Minibinder mutations against 2-C-methyl-D-erythritol 4-phosphate cytidylyltransferase

A phenylalanine on the C-terminal helix marked this site on 2-C-methyl-D-erythritol 4-phosphate cytidylyltransferase from Caldicellulosiruptor saccharolyticus, its ring set among hydrophobic and acidic neighbors. All structures and binding effects described here were computed, and none was measured in a laboratory.

Target sequence: MRTFALVCAAGSGKRFGGSTPKQFLFLEDKMVIEYSLCVFENSPFIDGVVILIPNGYKNIGDVLKEKYKKVLFWDYGEDERAKTVKKGLELIKGMCDFVAIHDAVRPFIDLELIEKLILEVKSSFAVAPAVSAKDTVKYVVDGYVQNTIPRENVYLVQTPQVFKFDLIYGAYEKFEDTCFTDDLQYVEALGVKPKIVENSSLNFKITTKEDMIFAKAIVEQFLK

Starting design, an 88-residue minibinder: DDASDEERRRRRREVLELLMQIREKFRAYASGGGDDGGLTPEEQREAIRKLIRKLRNLLEAAAAEDPDFRRAEEAFNRALDEVEAEIE

In silico complex, binder last:
């Protein structure tokens, strides 16, 4: 059985307002995207990688394909994450049995997480890492609290989200015109109940300038 | 030896746990609407300041016992300075 990673890296840096997309900013000697690529490269559970990048970054795509043996393809993504993922699934159709869909701006995954996800997906067919909610969760409408949601049943999902290929591909085909917020939601719409693997909040998504500062400190002191 | 390595891993875990707590609180504060038990903006800022002081103290104590943590203290204090500036 073969598992491919589909790395979503097509974001253009809108939130930072800068010219360089977040996934291509450096954390020490490597770009943000390279931290997860290194993990995929070194994992015995990942057989290939495809990367979807923003327009205008052919040189980076070529460098990454040359540098990482498992990076088999890159192509340009789309203006929406869901379209980028669909394009990536088309590129690898027929090449793998399972696909791990990952956000390039989550650099701090590790080998143990990949193993857990790949072993679990063989039985559940849909699995993602998540962190349980730490604070009280309220349902709010028009600025007014409607009720408290029991936080012990609330999880914040992360990536990589891993699927049996035919399942996620079929879900994306069926719901092509729908703008769901993550990949799990596509298979939920088919009536599948994805599995959660509890993980660390260290696997955060870089979204702000402060996140880059925290990420840099983490790399300097705990990953070197 | 194994005992020294285990103590180093424990310290790293403590530092990372505090850092992630600070990140969560700061993101809720910066979004302007995070409901952290009905805290006012100033109460939210003070909660962040307390966590920052706790992490700075932890880093100082670790750096005093383990020279490898000296560079960590500098790097994390730079990150913490940025958060403090943003909540002021």
């Amino acid at each position: 059985m073969r598992t491919f990673a589909l790395v979503c890296a097509a974001g253009s840096g809108k939130r930072f307002g800068g010219s360089t997309p977040k996934q291509f900013l450096f954390l020490e000697d490597k770009m943000v995207i390279e931290y997860s690529l290194c993990v995929f490269e070194n994992s015995p559970f990942i057989d290939g990688v495809v990367i979807l990048i923003p327009n205008g970054y052919k040189n980076i795509g070529d460098v990454l394909k040359e540098k990482y043996k498992k990076v088999l393809f890159w192509d340009y993504g789309e203006d929406e994450r869901a379209k980028t993922v669909k394009k990536g699934l088309e590129l690898i159709k027929g090449m793998c049995d399972f696909v791990a869909i990952h956000d390039a701006v989550r650099p701090f995954i590790d080998l143990e997480l990949i193993e857990k996800l790949i072993l679990e997906v063989k039985s559940s067919f849909a699995v993602a890492p998540a962190v349980s909610a730490k604070d009280t969760v309220k349902y709010v409408v028009d600025g007014y609290v409607q009720n408290t949601i029991p936080r012990e049943n609330v999880y914040l999902v992360q990536t990589p989200q891993v699927f049996k290929f035919d399942l996620i591909y079929g879900a994306y085909e069926k719901f092509e015109d729908t703008c769901f917020t993550d990949d799990l939601q596509y298979v939920e719409a088919l009536g599948v109940k994805p599995k959660i693997v509890e993980n660390s909040s260290l696997n955060f998504k870089i979204t702000t300038k402060e996140d880059m500062i925290f990420a840099k400190a983490i790399v300097e002191q705990f990953l070197k | 030896d194994d005992a020294s390595d285990e103590e180093r891993r424990r310290r790293r875990r403590e530092v990372l746990e505090l850092l992630m707590q600070i990140r969560e609180k700061f993101r809720a504060y910066a979004s302007g609407g995070g409901d952290d038990g009905g805290l006012t903006p100033e109460e939210q800022r003070e909660a962040i300041r307390k966590l920052i002081r706790k992490l700075r103290n932890l880093l100082e104590a670790a750096a005093a016992e383990d020279p490898d943590f000296r560079r960590a203290e500098e790097a994390f204090n730079r990150a913490l300075d940025e958060v403090e500036a943003e909540i002021e």

That phenylalanine was target F214. In the starting model, the binder reached it with L19 and R23 from helix 1 and with A79 and V83 from helix 3. Helix 1 also met the target loops carrying F204 and D135, while helix 3 lay along target I213, A217, E220 and Q221. Each trial mutated the running best, initially this design, and was compared with it.

Trial 1. R23Y was predicted to be unfavorable for binding. In helix 1, binder R23 had packed against target F204 and F214, hydrogen-bonded to the K205 backbone and formed a salt bridge with D211. Tyrosine has neither the positive charge nor the flexible stem that presumably suited this mix of acid and aromatic rings. The variant could not be placed reliably on the target and was dropped.

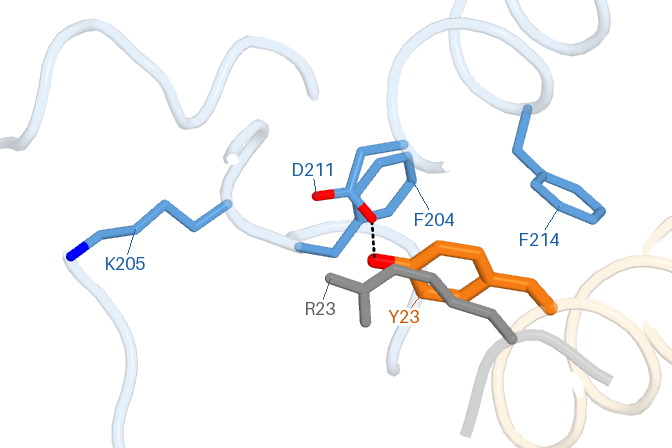
R23Y with target F204, K205, D211 and F214; close-ups show the old side chain in gray, the new one in orange and target residues in blue. Throughout, dashed lines are the polar contacts of just the one model drawn; a bond that most other predictions lack is treated as absent in the text.

Trial 2. As a result of L19A+D35E+A72H, predicted affinity roughly held. Binder A19 kept the leucine's contact with target F214 but lost I218. In helix 3, H72 packed on and hydrogen-bonded to target Q221, as A72 had done using its backbone for the bond, and loop position 35 stayed unengaged. Small gains and losses elsewhere may have canceled, and the running best was unchanged.

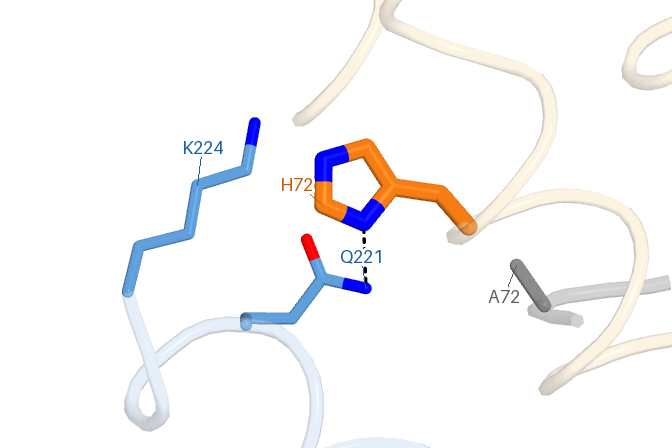
A72H with target Q221 and K224.

Trial 3. The L19E+M20S+R78K variant was predicted to bind far more weakly than the running best, which stayed in place. Binder L19 had covered target F214 and I218, M20 had covered S201 and F204, and R78 had paired with E220. Putting an acid and a small polar residue against a largely hydrophobic patch seemed more damaging than exchanging one base for another, but there was no dependable model of the complex to confirm this.

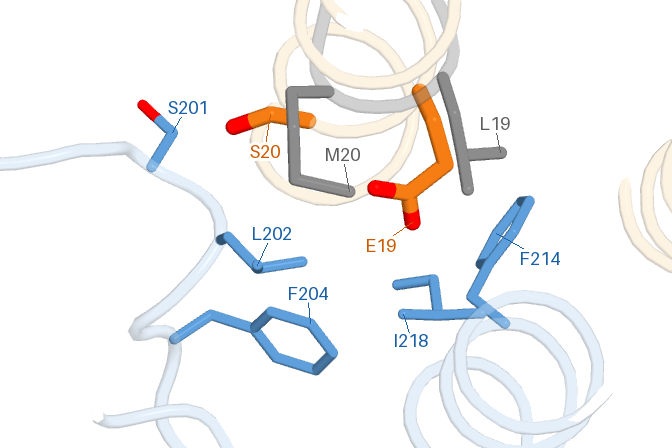
M20S and L19E with target S201, L202, F204, F214 and I218.

Trial 4. Given R23M+F26I+A75L, the binder was expected to bind worse, and these were not kept. Methionine, like tyrosine, could not replace the salt bridge from binder R23 to target D211. The mutations also removed the F26 ring from target E210 and added bulk where A75 met target A217. Any of these could have contributed, and the variant's pose was uncertain.

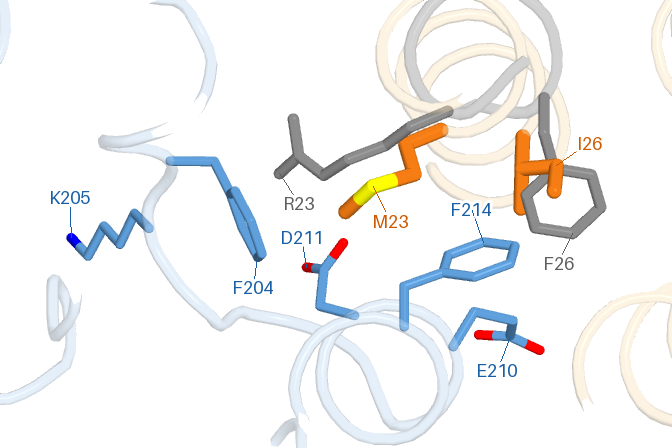
R23M and F26I with target F204, K205, E210, D211 and F214.

Trial 5. D36P+V83W was unfavorable in the predictions and was discarded. Binder D36 lay in a loop with no persistent target contact, whereas V83 in helix 3 rested on target F214. Tryptophan may have been too large there, or proline may have distorted the loop; no trustworthy pose emerged to distinguish the two.

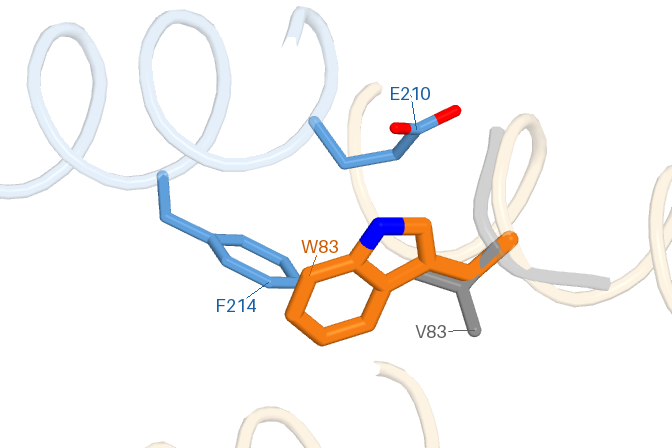
V83W with target E210 and F214, the variant laid onto the earlier design's pose.

Trial 6. With E24P+K25E+F26Y, computed affinity fell sharply, so the running best stood. Binder E24 had only grazed target S201, but proline tends to break a helix. K25E reversed the charge of a salt bridge to target D135, and F26Y added a hydroxyl to the ring lying on target E210. The first two looked the likelier causes, though the new contacts could not be established.

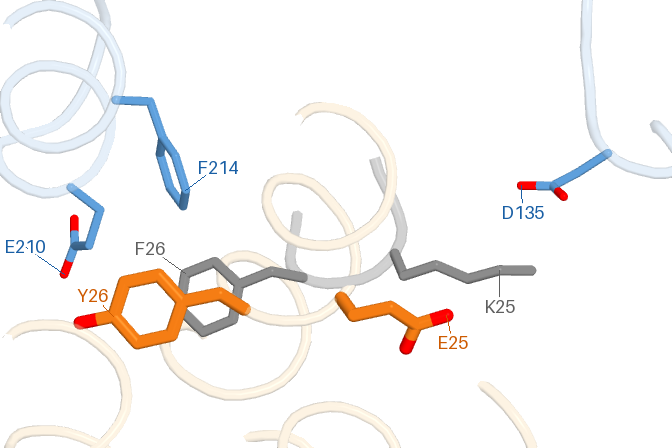
F26Y and K25E with target D135, E210 and F214.

Trial 7. Against the running best, F26L+R27K+A79H was predicted to bind more weakly and was set aside. Binder L26 kept target E210 and added F214, while K27 lost the arginine's faint touch on T207. H79 gave up the alanine's contact with target F214 to pack on I213 and A217 and hydrogen-bond to E220, and binder E82 left I213. The bulkier histidine may have unsettled helix 3, but its effect was not isolated.

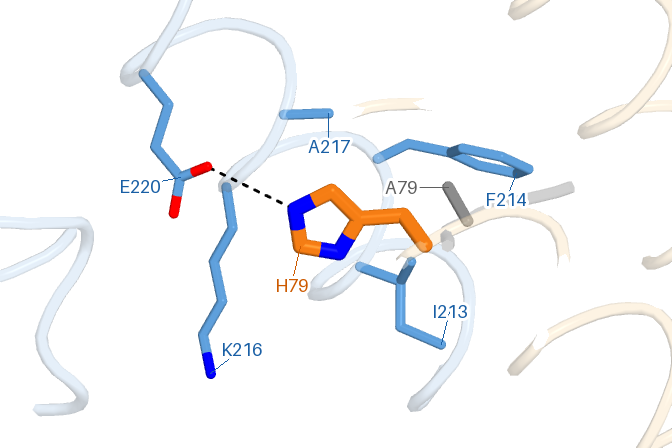
A79H with target I213, F214, K216, A217 and E220.

Trial 8. A binder carrying M20L was expected to bind about as well as before. Leucine retained the methionine's packing on target S201 and F204 and added L202, while binder A79 picked up I213. Either hydrophobic side chain apparently served this loop, and M20 stayed.

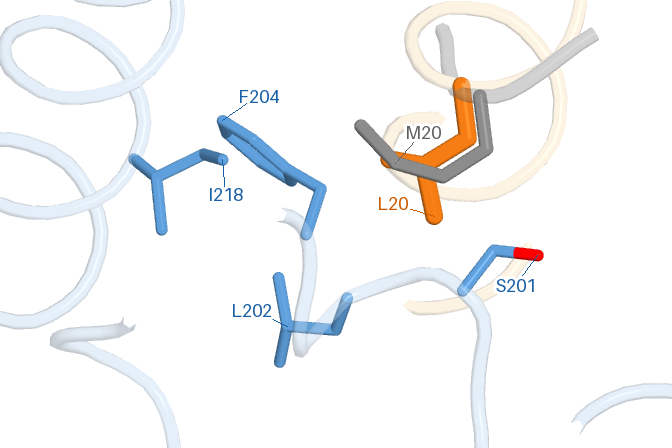
M20L with target S201, L202, F204 and I218.

Trial 9. R27M was predicted to be favorable and became the running best. Binder R27 had only brushed target T207, whereas M27 packed against E210, and nearby binder F26 now reached F214. Methionine probably fitted along the glutamate's nonpolar stem. The gain came even though binder R12 left target F222, A72 stopped packing on Q221 and R23 lost its hydrogen bond to K205.

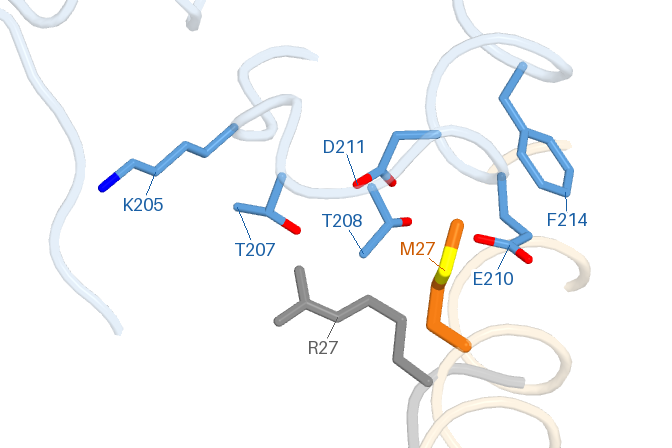
R27M with target K205, T207, T208, E210, D211 and F214.

Trial 10. As a result of E82I, predicted affinity decreased, and the glutamate was kept. Both side chains packed on target I213 from helix 3, so the more hydrophobic one found no new partner. Binder R12 and V15 gained target F222 and R23 regained its backbone bond, but F26 left F214, M27 left E210 and A75 left E220. The binder may have shifted away from the packing gained in trial 9.

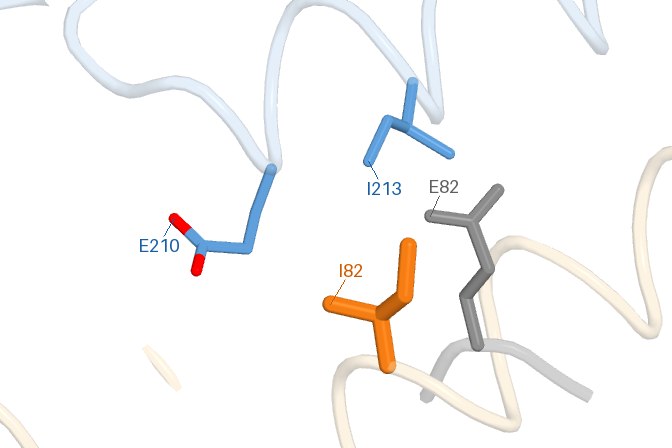
E82I with target E210 and I213.

Trial 11. The R23K+E24H variant was predicted to bind more tightly and replaced the running best. Binder K23 preserved the arginine's packing on target F204 and F214 and its salt bridge with D211, consistent with a need for a long, positive side chain. E24 had lacked a stable partner, but H24 packed on target K134 and hydrogen-bonded to D135. Trading an acid for histidine beside that aspartate plausibly helped, although neither mutation was tried alone.

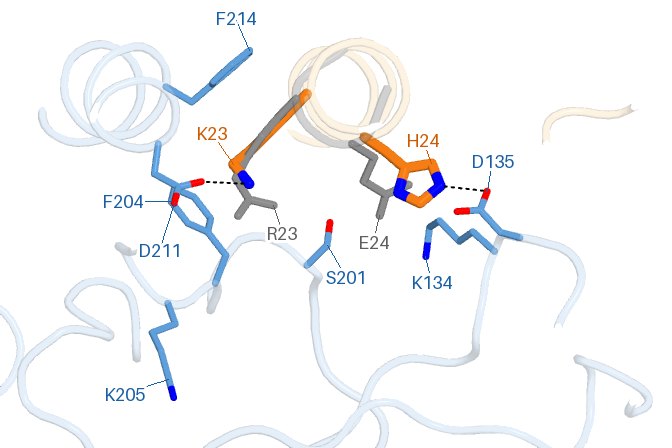
R23K and E24H with target K134, D135, S201, F204, K205, D211 and F214.

Trial 12. Given F76L+E82V, the binder was expected to bind far worse, and neither was retained. Binder positions 76 and 82 still packed on target A217 and I213, respectively, so their own contacts did not explain the drop. Elsewhere, binder L16 gained target F222, but L19 lost I218, F26 lost F214 and D36 approached the like-charged D135.

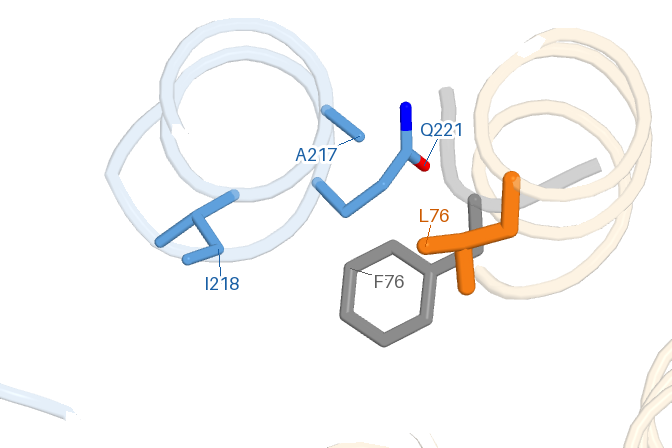
F76L with target A217, I218 and Q221.

Trial 13. M27L+E82K was strongly unfavorable in the predictions and was not adopted. Binder L27 still lay on target E210 and K82 on I213, while D68 gained K224 and L16 lost Q221. These contacts offered little explanation. Every replacement of E82 had now accompanied a predicted loss, suggesting that its negative charge mattered, though only E82I was tested singly.

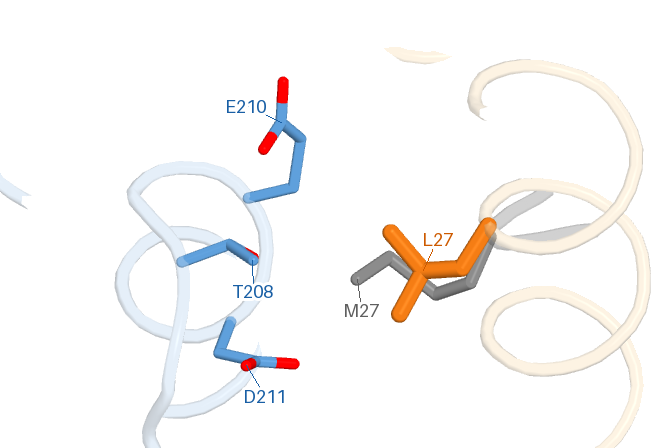
M27L with target T208, E210 and D211.

Trial 14. With M20I+R71H+A72R, computed affinity dropped steeply, leaving the running best as it was. Binder M20 had spanned target S201, L202, F204 and I218, R71 had formed a salt bridge with E220, and A72 had skimmed E220 and Q221. Isoleucine, branched close to the backbone, may have fitted less well than methionine or leucine, and histidine probably weakened the charge pair. No reliable pose was available to check either idea.

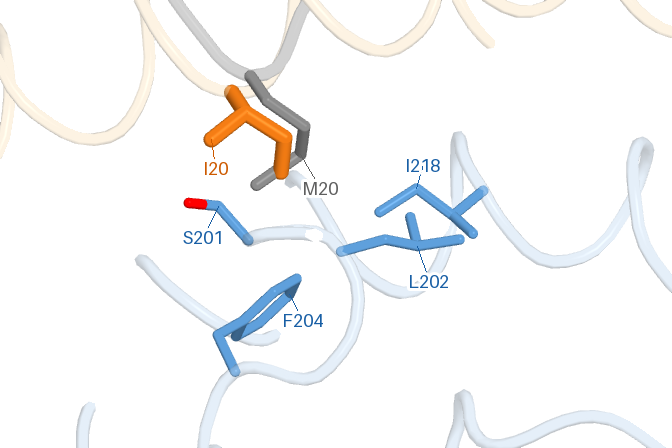
M20I with target S201, L202, F204 and I218.

Trial 15. Q21D+A72M+F76I was predicted to bind far more tightly than the running best and took its place. Binder Q21 had made no lasting contact, whereas D21 formed a salt bridge with target K134. M72 packed on target Q221, which the alanine had scarcely reached. I76 nearly lost the phenylalanine's contact with target A217, but binder A75 took it up; L16 left Q221 and L19 left I218. The new charge pair and the repacking of helix 3 were both plausible contributors, and their shares could not be separated.

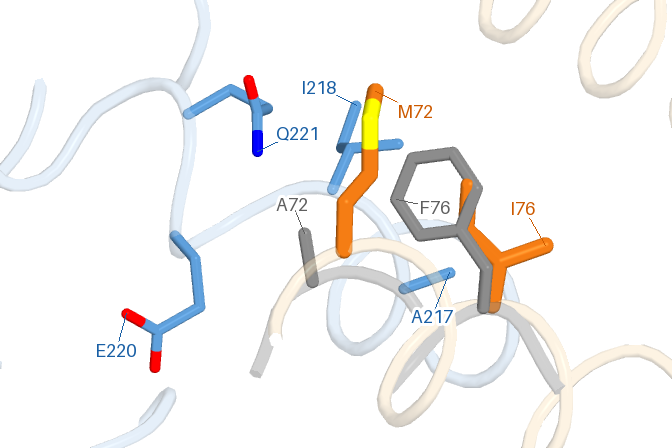
F76I and A72M with target A217, I218, E220 and Q221.

Trial 16. A binder with E6A+I87L was expected to bind much as the running best did, and the pair was not carried forward. Binder positions 6 in helix 1 and 87 in helix 3 had no sustained target contact before or after, which probably explained the tolerance.

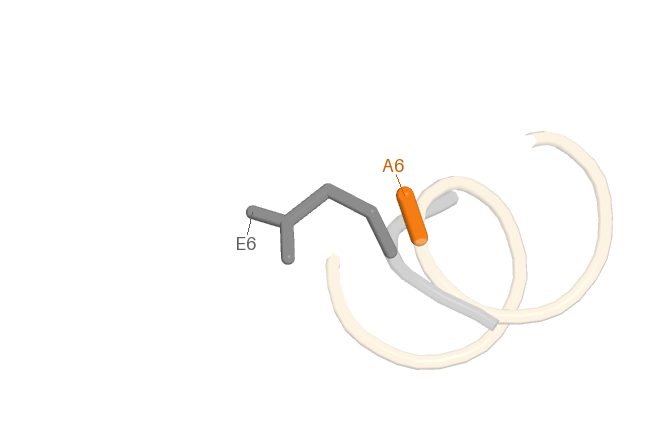
E6A, with no target residue close enough to be drawn.

Trial 17. D36E had essentially no predicted effect on binding and was not kept. Binder loop residue D36 had sat near the like-charged target D135, while E36 made no consistent contact. Any repulsion relieved was apparently too weak to matter.

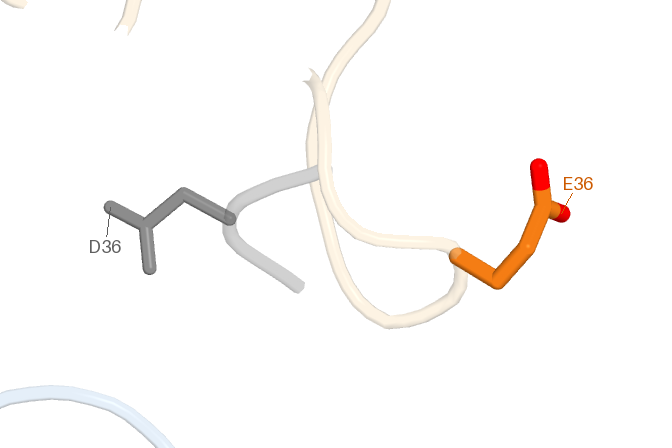
D36E, the old binder laid onto the new pose, with no target residue close enough to be drawn.

The best design overall came from trial 15 and carried Q21D+R23K+E24H+R27M+A72M+F76I. Its interface was modelled with confidence, and it was predicted to bind far better than the starting design.

Final design: DDASDEERRRRRREVLELLMDIKHKFMAYASGGGDDGGLTPEEQREAIRKLIRKLRNLLEAAAAEDPDFRRMEEAINRALDEVEAEIE

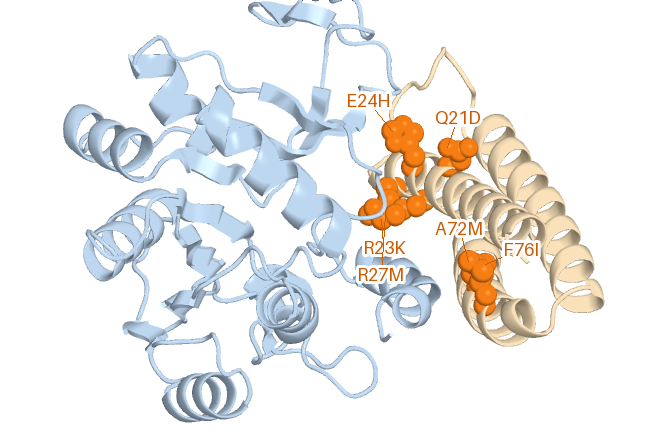
The whole final complex, with the target in pale blue, the binder in pale orange and side chains that differ from the start as orange spheres.

The predictions favored a hydrophobic core around target F214, supplied by binder L19, I22, F26 and V83, with methionine or leucine at binder 20 against target L202 and F204. Binder 23 suited lysine or arginine, able to lie across both target phenylalanines and pair with D211. Methionine at binder 27, against target E210, was the only mutation predicted to help on its own. Favored combinations also placed binder D21 and H24 opposite target K134 and D135, and binder M72 on target Q221, alongside I76. Helix 3 retained R71 for target E220, alanines at 75 and 79, and E82 on target I213.

The predictions argued against losing the positive charge at binder 23 or replacing E82. Less certainly, because they came only in combinations, they disfavored polar residues at binder 19 and 20, proline within helix 1, an acid at 25, and added bulk at 75, 79 or 83.